Tuning a minibinder against a hemerythrin-like protein

The target is a hemerythrin-like domain-containing protein from Paenibacillus.

Target sequence: MTAYLGPAWRRLTEEHRSLGDMVYTLEAKVRAAGMDRGGRRSFPEWVLDDLHRSAAALRAELDLHSLWETKDLFPWLMELFPTPEGHIIVTSLWMLEKEHELADEFFDSFFREVGDLKAGRRGAALTRVLEDLMQAVRLVREHLEAEEDLLLPLMQESLQLAGEQG

Starting minibinder sequence: RDLYRDFRIFRRFRRVFRRFIRDLWRLFSRLRGGDDGGDARSRLPRLFRRLLRFNRRYQRFFERRDR

A model of the two together, with the target as the first chain:
Amino acid sequence: MTAYLGPAWRRLTEEHRSLGDMVYTLEAKVRAAGMDRGGRRSFPEWVLDDLHRSAAALRAELDLHSLWETKDLFPWLMELFPTPEGHIIVTSLWMLEKEHELADEFFDSFFREVGDLKAGRRGAALTRVLEDLMQAVRLVREHLEAEEDLLLPLMQESLQLAGEQG
Amino acid sequence: RDLYRDFRIFRRFRRVFRRFIRDLWRLFSRLRGGDDGGDARSRLPRLFRRLLRFNRRYQRFFERRDR
């Protein structure tokens, strides 16, 4: 039990740091793209392509991180806390997973809108592209913060429980 | 589905959720520190019950959304 905690703590904190850096960088790019639009109907295709690649990279890393949490970290945490605390932990972890799903929906919307914009489809709007991406980025930042608020104290509590039971 | 409406509802849930988690951490810290441990022990079951009711409301929101 305790042999897993050290590596898990290191992985969680490192992946959150890496994801946080990607979020910060992408947020800055979205803000810059919005400022450059002043009065313009479009912006250079390379800006749109850069936003697209950066969003895809962030989503891919978030998905891999969330998969590790769901397959490895969360089951390990749930085994350490019997009922009734176990019920609160299970439902709290489920809420984090739904938060991730909502972020993915904004990413999906962004990717569809980029495709529509490049295809010249009617109703495609650059403002919606930037709005959807900014919401996705904000959701990821807030999701990472919520995970840290829940998971770090739970892992610290797990360490004390394991030390007492030996 | 209307993502922006769902996001606004979700933000309300998230604010409450984060407050519960912060309160939970404060109570656990008091128990470990020995400070006010008796008061923290009496408040913890109430906090868990409130958090469970909140989590069920949140769960029902997503279940209705997925129908």
């Amino acid at each position: 039990m305790t042999a897993y905690l050290g590596p898990a703590w290191r992985r969680l904190t490192e992946e959150h740091r890496s994801l946080g850096d990607m979020v910060y960088t992408l947020e800055a790019k979205v803000r810059a793209a919005g400022m450059d639009r002043g009065g313009r109907r479009s912006f250079p295709e390379w800006v749109l392509d850069d936003l697209h690649r950066s969003a895809a990279a962030l989503r891919a890393e978030l998905d891999l991180h969330s998969l590790w949490e769901t397959k490895d970290l969360f089951p390990w945490l749930m085994e350490l806390f019997p009922t009734p605390e176990g019920h609160i932990i299970v439902t709290s972890l489920w809420m984090l997973e739904k938060e991730h799903e909502l972020a993915d929906e904004f990413f999906d919307s962004f990717f569809r809108e980029v495709g529509d914009l490049k295809a010249g489809r009617r109703g495609a709007a650059l403002t919606r592209v930037l709005e959807d991406l900014m919401q996705a980025v904000r959701l990821v930042r807030e999701h990472l913060e919520a995970e840290e608020d829940l998971l770090l104290p739970l892992m610290q509590e797990s360490l004390q429980l394991a030390g007492e039971q030996g | 589905r209307d993502l922006y409406r769902d996001f606004r509802i979700f933000r309300r849930f998230r604010r409450v959720f984060r407050r519960f988690i912060r309160d939970l951490w404060r109570l656990f810290s008091r128990l470990r520190g020995g400070d006010d441990g008796g008061d923290a022990r009496s408040r913890l079951p109430r906090l868990f019950r409130r958090l469970l009711r909140f989590n069920r409301r949140y769960q029902r929101f997503f279940e209705r959304r997925d129908r």

Every structure and binding effect described here is a computer prediction rather than a measurement.

In the computational model, do Y4F, R14A and L51I together tighten or loosen the complex? Neither; the modelled binding is about the same. The binder's first helix loses a hydroxyl at position 4 and a positive charge at 14, while Leu51 in its second helix becomes a differently branched isomer. Neither design can be placed reliably on the target, so no contacts explain the result. The starting design remains the parent sequence, the best so far and the basis of the next mutant.

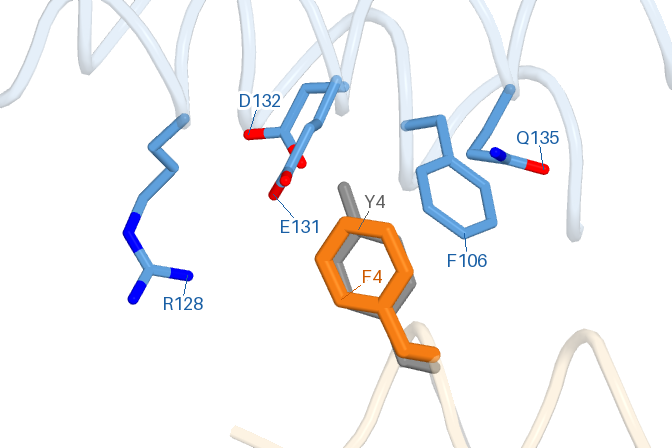
Y4F near target Phe106, Asp132 and Gln135, with the old side chain gray, the new one orange and target residues blue. Dashes in these pictures mark polar contacts in a single prediction; the text goes by what most predictions agree on, which may be fewer bonds.

Relative to the parent sequence, is the R32K, L51M mutant predicted to be a tighter or a looser binder? Neither; its computed affinity roughly matches. This mutant does settle into a defined position, where binder Lys32 forms a salt bridge with target Glu157 and a hydrogen bond to target Gln160, and binder Met51 rests against target Ile88. Plausible contacts alone do not guarantee a gain, and the pair is dropped.

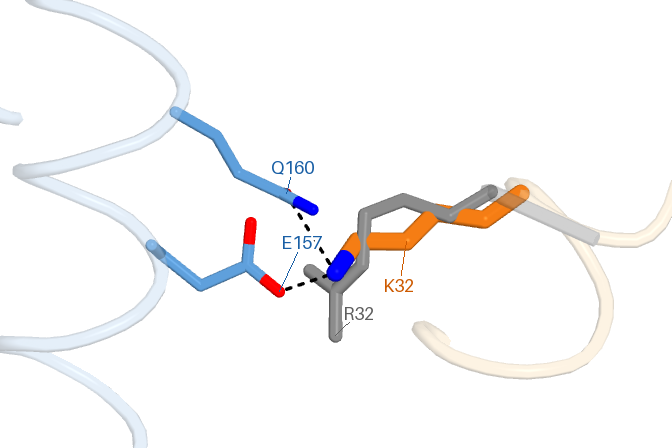
R32K near target Glu157 and Gln160, with the old binder overlaid on the new pose.

With L3I, R14Q and R18G, does the binder become less sticky toward the target? Yes, less sticky in the model. Its first helix loses two positive charges and gains a glycine, which tends to destabilize helices. Either could matter, but there is no trustworthy arrangement to inspect, and the parent sequence stays.

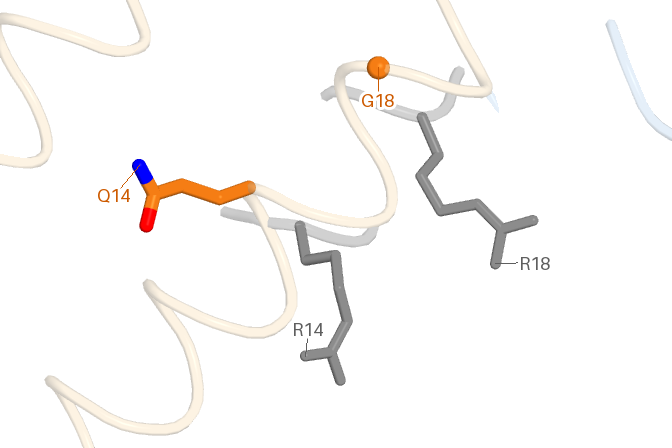
R14Q and R18G, with the old binder overlaid on the new pose and no target residue near enough to draw.

Would you rate F10L as positive, negative or null for predicted affinity? Null, most likely. An aromatic ring in the binder's first helix gives way to a smaller hydrophobic side chain. The placement is uncertain before and after, leaving no contacts to compare, and Phe10 stays.

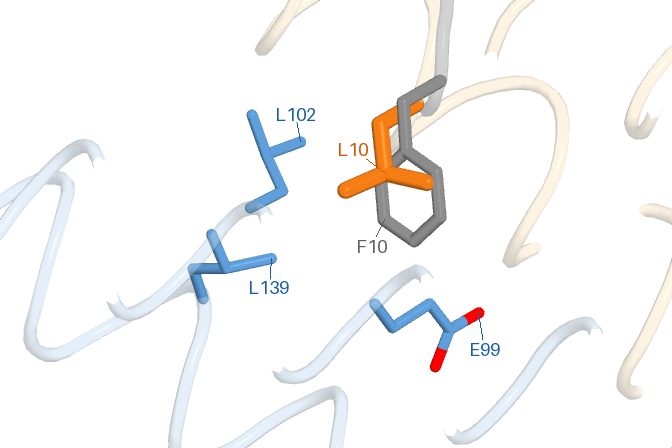
F10L beside target Glu99, Leu102 and Leu139.

What's the likely effect of F10M, I21Q and N55A? Likely no real change in modelled binding. The binder's first helix gains a flexible methionine and a polar glutamine, and its second trades an amide for a methyl group. The complex remains poorly defined, and none of these substitutions is kept.

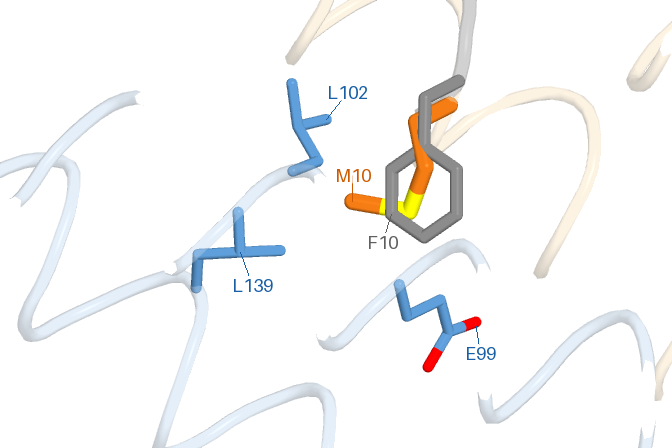
F10M beside target Glu99, Leu102 and Leu139.

Does F17K tighten or loosen the modelled complex? Neither; it fares about the same and is set aside. Swapping a ring for a positive charge in the binder's first helix is chemically drastic, but with neither version docking convincingly, the result says little about what this position prefers.

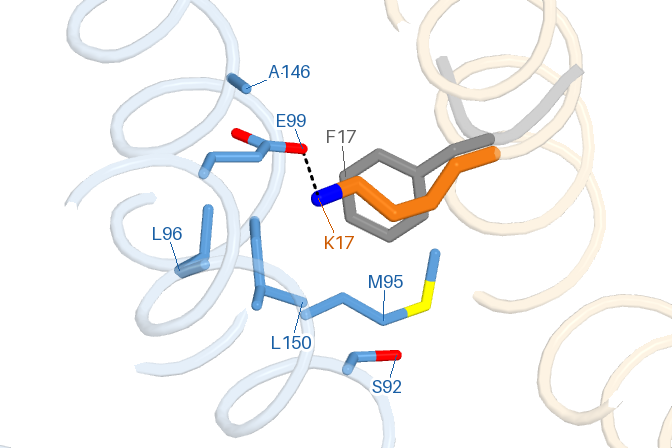
F17K among target Ser92, Met95, Leu96, Glu99, Ala146 and Leu150.

Is the F7I mutant expected to be a tighter or a looser binder than the parent sequence? Tighter. With Phe7 the binder has no dependable placement, whereas Ile7, in the first helix, nestles against target Leu102, Phe106 and Leu139. Both side chains are hydrophobic, so the advantage may lie in shape, with compact isoleucine fitting this patch better than a broad ring. F7I joins the parent sequence.

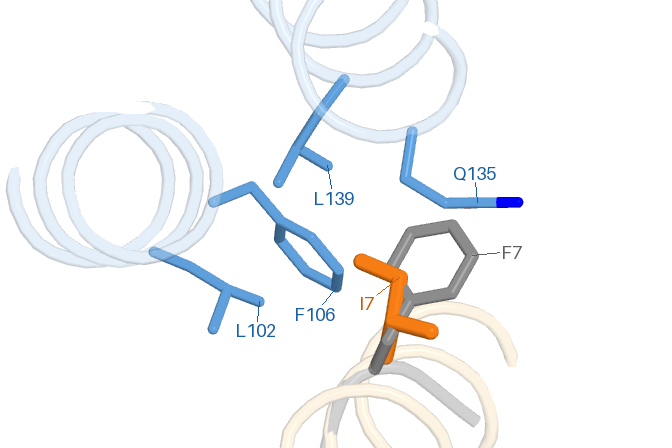
F7I among target Leu102, Phe106, Gln135 and Leu139.

With F28I and D66N, does the binder become less sticky? No, it is predicted to become stickier. In the binder's first helix, Phe28 leans on target Glu85, while Ile28 finds no lasting partner. Binder loop residue 66 loses its charge and goes from no steady contact to grazing target Glu101.

Elsewhere, binder Phe17 moves from target Ser92 and Met95 toward Leu96 and Leu150, binder Ile21 meets target Asp149, and binder Trp25 leaves target Leu154. The benefit may be indirect, since contacts at the substituted sites do not explain it. Both substitutions are carried forward.

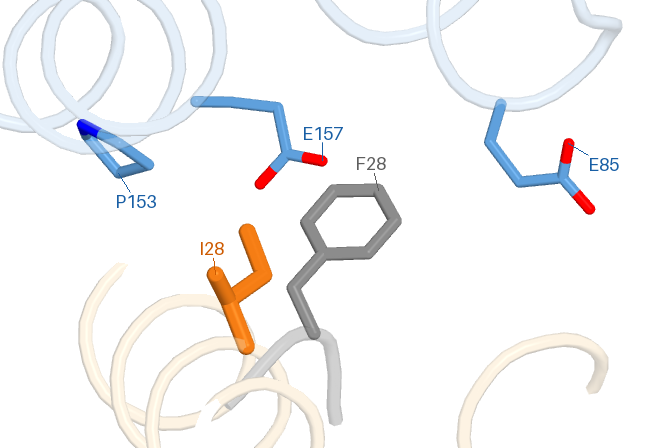
F28I near target Glu85, Pro153 and Glu157.

Are D6E, F17H and R32K together positive, negative or null for computed affinity? Positive, most likely. All lie in the binder's first helix. Phe17 lies against target Leu96, Ala146 and Leu150, whereas His17 hydrogen-bonds to the backbone of target Thr91 and touches Ser92 and Met95, a setting that may suit a polar ring. Binder Lys32 retains the arginine's salt bridge to target Glu157 and adds one to Glu85.

Binder Glu6 looks less comfortable, trading the aspartate's faint contact with target Leu102 for a place near the like-charged target Glu105. The whole binder also shifts, bringing its Phe10 onto target Met95 and Lys98 and its Phe13 onto target Trp94. No substitution can take sole credit, and all three enter the parent sequence.

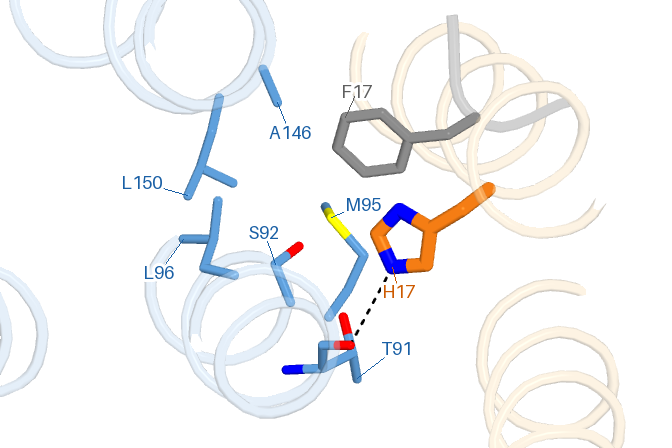
F17H among target Thr91, Ser92, Met95, Leu96, Ala146 and Leu150.

What's the likely effect of F13V with R14F? Likely a loss in predicted binding. In the binder's first helix, Phe13 covers target Trp94 and Met95, but the smaller valine only brushes Met95. Binder Arg14 forms salt bridges with target Glu99 and Glu142; phenylalanine gives these up for contact with target Met95, Leu96, Glu99, Ala146 and Leu150. The new packing apparently cannot repay what is lost at the two positions, and the mutant is discarded.

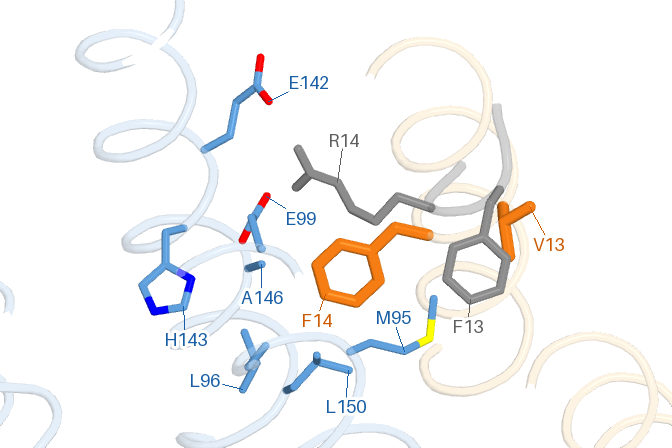
R14F and F13V near target Met95, Leu96, Glu99, Glu142, Ala146 and Leu150.

In the model, does R11K tighten or loosen the complex? It loosens the complex greatly. Arg11, in the binder's first helix, hydrogen-bonds to target Gln135 and forms a salt bridge with target Glu142, while lysine hardly reaches either. Binder Phe10 also loses target Met95 and Lys98, and binder Phe13 loses target Trp94. Since the charge is unchanged, arginine's reach and its branched, hydrogen-bonding tip are probably what count. Arg11 stays.

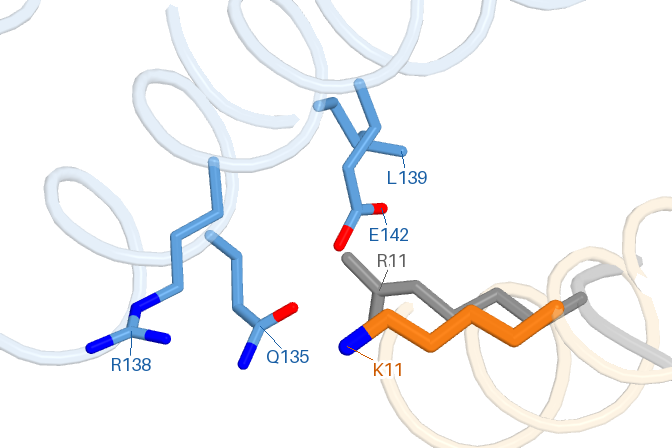
R11K near target Gln135, Arg138, Leu139 and Glu142.

Compared with the parent sequence, is the F13Y, W25R mutant a tighter or a looser binder? Tighter, by prediction. Binder Tyr13 preserves the ring's contacts with target Trp94 and Met95. Farther along the first helix, Trp25 lies across target Glu85, Ile88, Pro153 and Leu154, whereas Arg25 keeps Pro153 and hydrogen-bonds to the backbone of target Asp149 and Leu150. Arginine is a good donor to backbone carbonyls, which may explain the gain, though the tyrosine could also contribute. Both are carried forward.

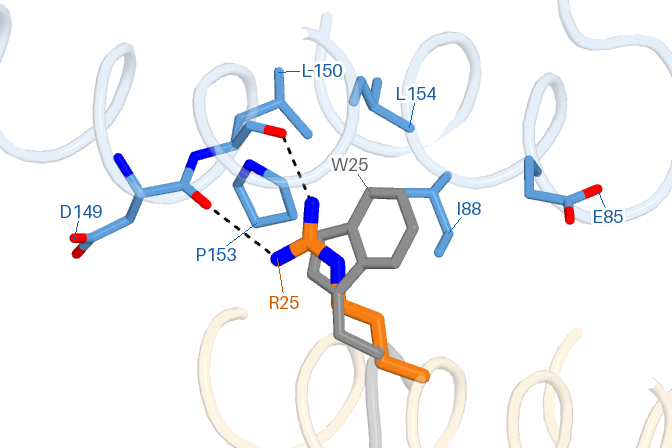
W25R among target Glu85, Ile88, Asp149, Leu150, Pro153 and Leu154.

With R11A, D39R and L52Y, does the binder become less sticky? Yes, far less sticky in the model. Binder Ala11 cannot keep the salt bridge to target Glu142. In the binder's second helix, Tyr52 loses the leucine's contact with target Thr91, and position 39 has no steady partner either way. The binder shifts as well. Losing Arg11 is a reasonable suspect given R11K, but this mutant does not isolate it. The parent sequence stands.

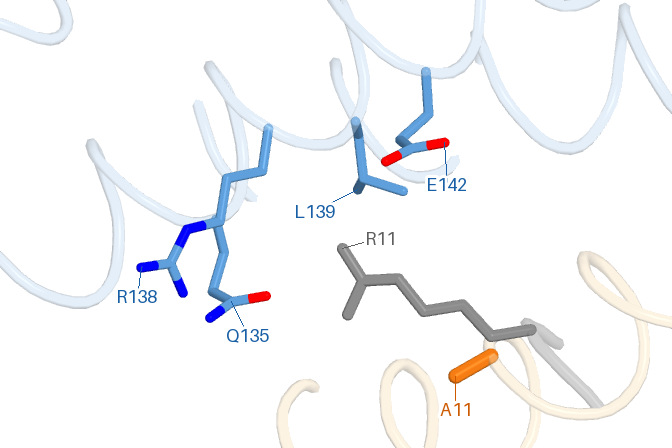
R11A near target Gln135, Arg138, Leu139 and Glu142.

Would you call Q59E positive, negative or null for predicted affinity? Null, most likely. At this site in the binder's second helix, glutamine and glutamate both rest against target Trp94. Their similar shapes seem to serve equally well despite the difference in charge, and Gln59 is retained.

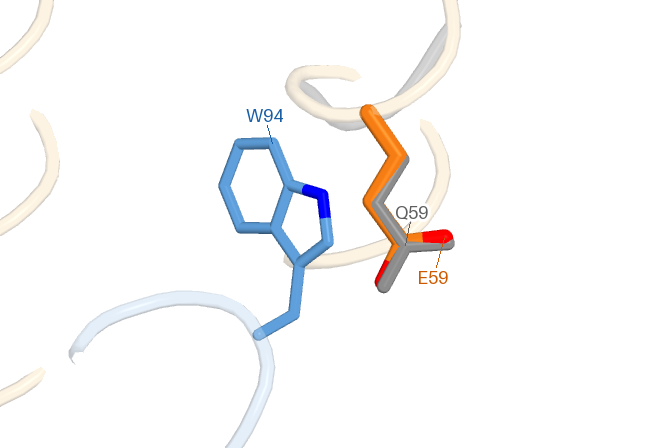
Q59E beside target Trp94.

What's the likely effect of R14K with N66E? Likely a large loss in computed binding. Binder Arg14 bridges target Glu99 and Glu142, but lysine holds only Glu99 of that pair. In the binder's loop, where Asn66 has no stable partner, Glu66 gains a salt bridge to target Lys98 but approaches the like-charged target Glu101. Binder Tyr13 also loses target Trp94, and binder His17 switches its hydrogen bond from target Thr91 to Ser92. The lost Glu142 bridge is a plausible cause, though either substitution may contribute, and neither is kept.

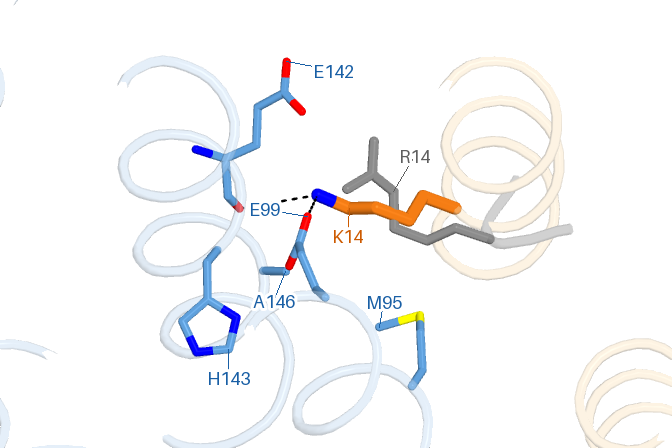
R14K near target Met95, Glu99, Glu142, His143 and Ala146.

Do Y4L and F48Y tighten or loosen the modelled complex? They loosen it greatly. Binder Tyr4 sits against target Phe106 and Gln135 and hydrogen-bonds to target Asp132, while Phe48, in the binder's second helix, meets target His87 and Ile88. The mutant can no longer be placed reliably, so its contacts are unknown. Leucine lacks the tyrosine's ring and hydroxyl, and an added hydroxyl at 48 might fit poorly, but these effects cannot be separated. Both substitutions are dropped.

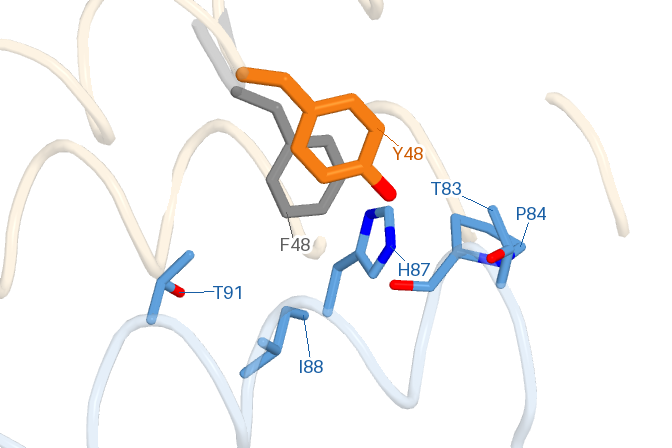
F48Y near target Pro84, His87, Ile88 and Thr91, with the mutant overlaid on the earlier design's pose.

The best design overall carries D6E, F7I, F13Y, F17H, W25R, F28I, R32K and D66N. It has a well-defined modelled interface and is predicted to bind far better than the starting design.

Final sequence: RDLYREIRIFRRYRRVHRRFIRDLRRLISRLKGGDDGGDARSRLPRLFRRLLRFNRRYQRFFERRNR

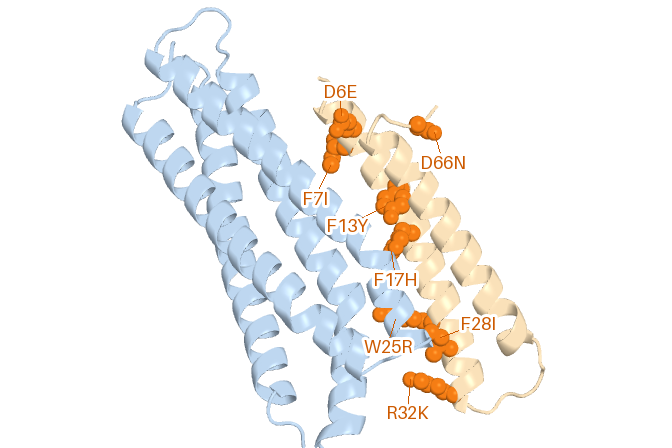
The final complex, with the target pale blue, the binder pale orange and side chains that differ from the start shown as orange spheres.

The predictions favor a binder whose first helix combines hydrophobic packing with well-placed positive charges. Isoleucine at 7, the only substitution shown to help by itself, suits the target patch of Leu102, Phe106 and Leu139. Rings at binder positions 4, 10 and 13 cover target Phe106, Met95 and Trp94, with Tyr4 adding hydrogen bonds. Binder Arg11 and Arg14 both engage target Glu142, and Arg14 also reaches target Glu99.

Hydrogen-bond donors at binder positions 17 and 25 meet the target's backbone, and a lysine at 32 pairs with target Glu85 and Glu157, though these are favored only as parts of combined changes. Binder Ile21, Ile28 and Phe48 gather around target Ile88 in the final model, and binder Leu51 and Leu52 rest on target Thr91.

The predictions argue most directly against replacing binder Arg11, even with lysine. Less directly, they disfavor replacing Arg14 or removing the rings at 4 and 13. Against this target, keeping a side chain's charge is no assurance of keeping its contacts.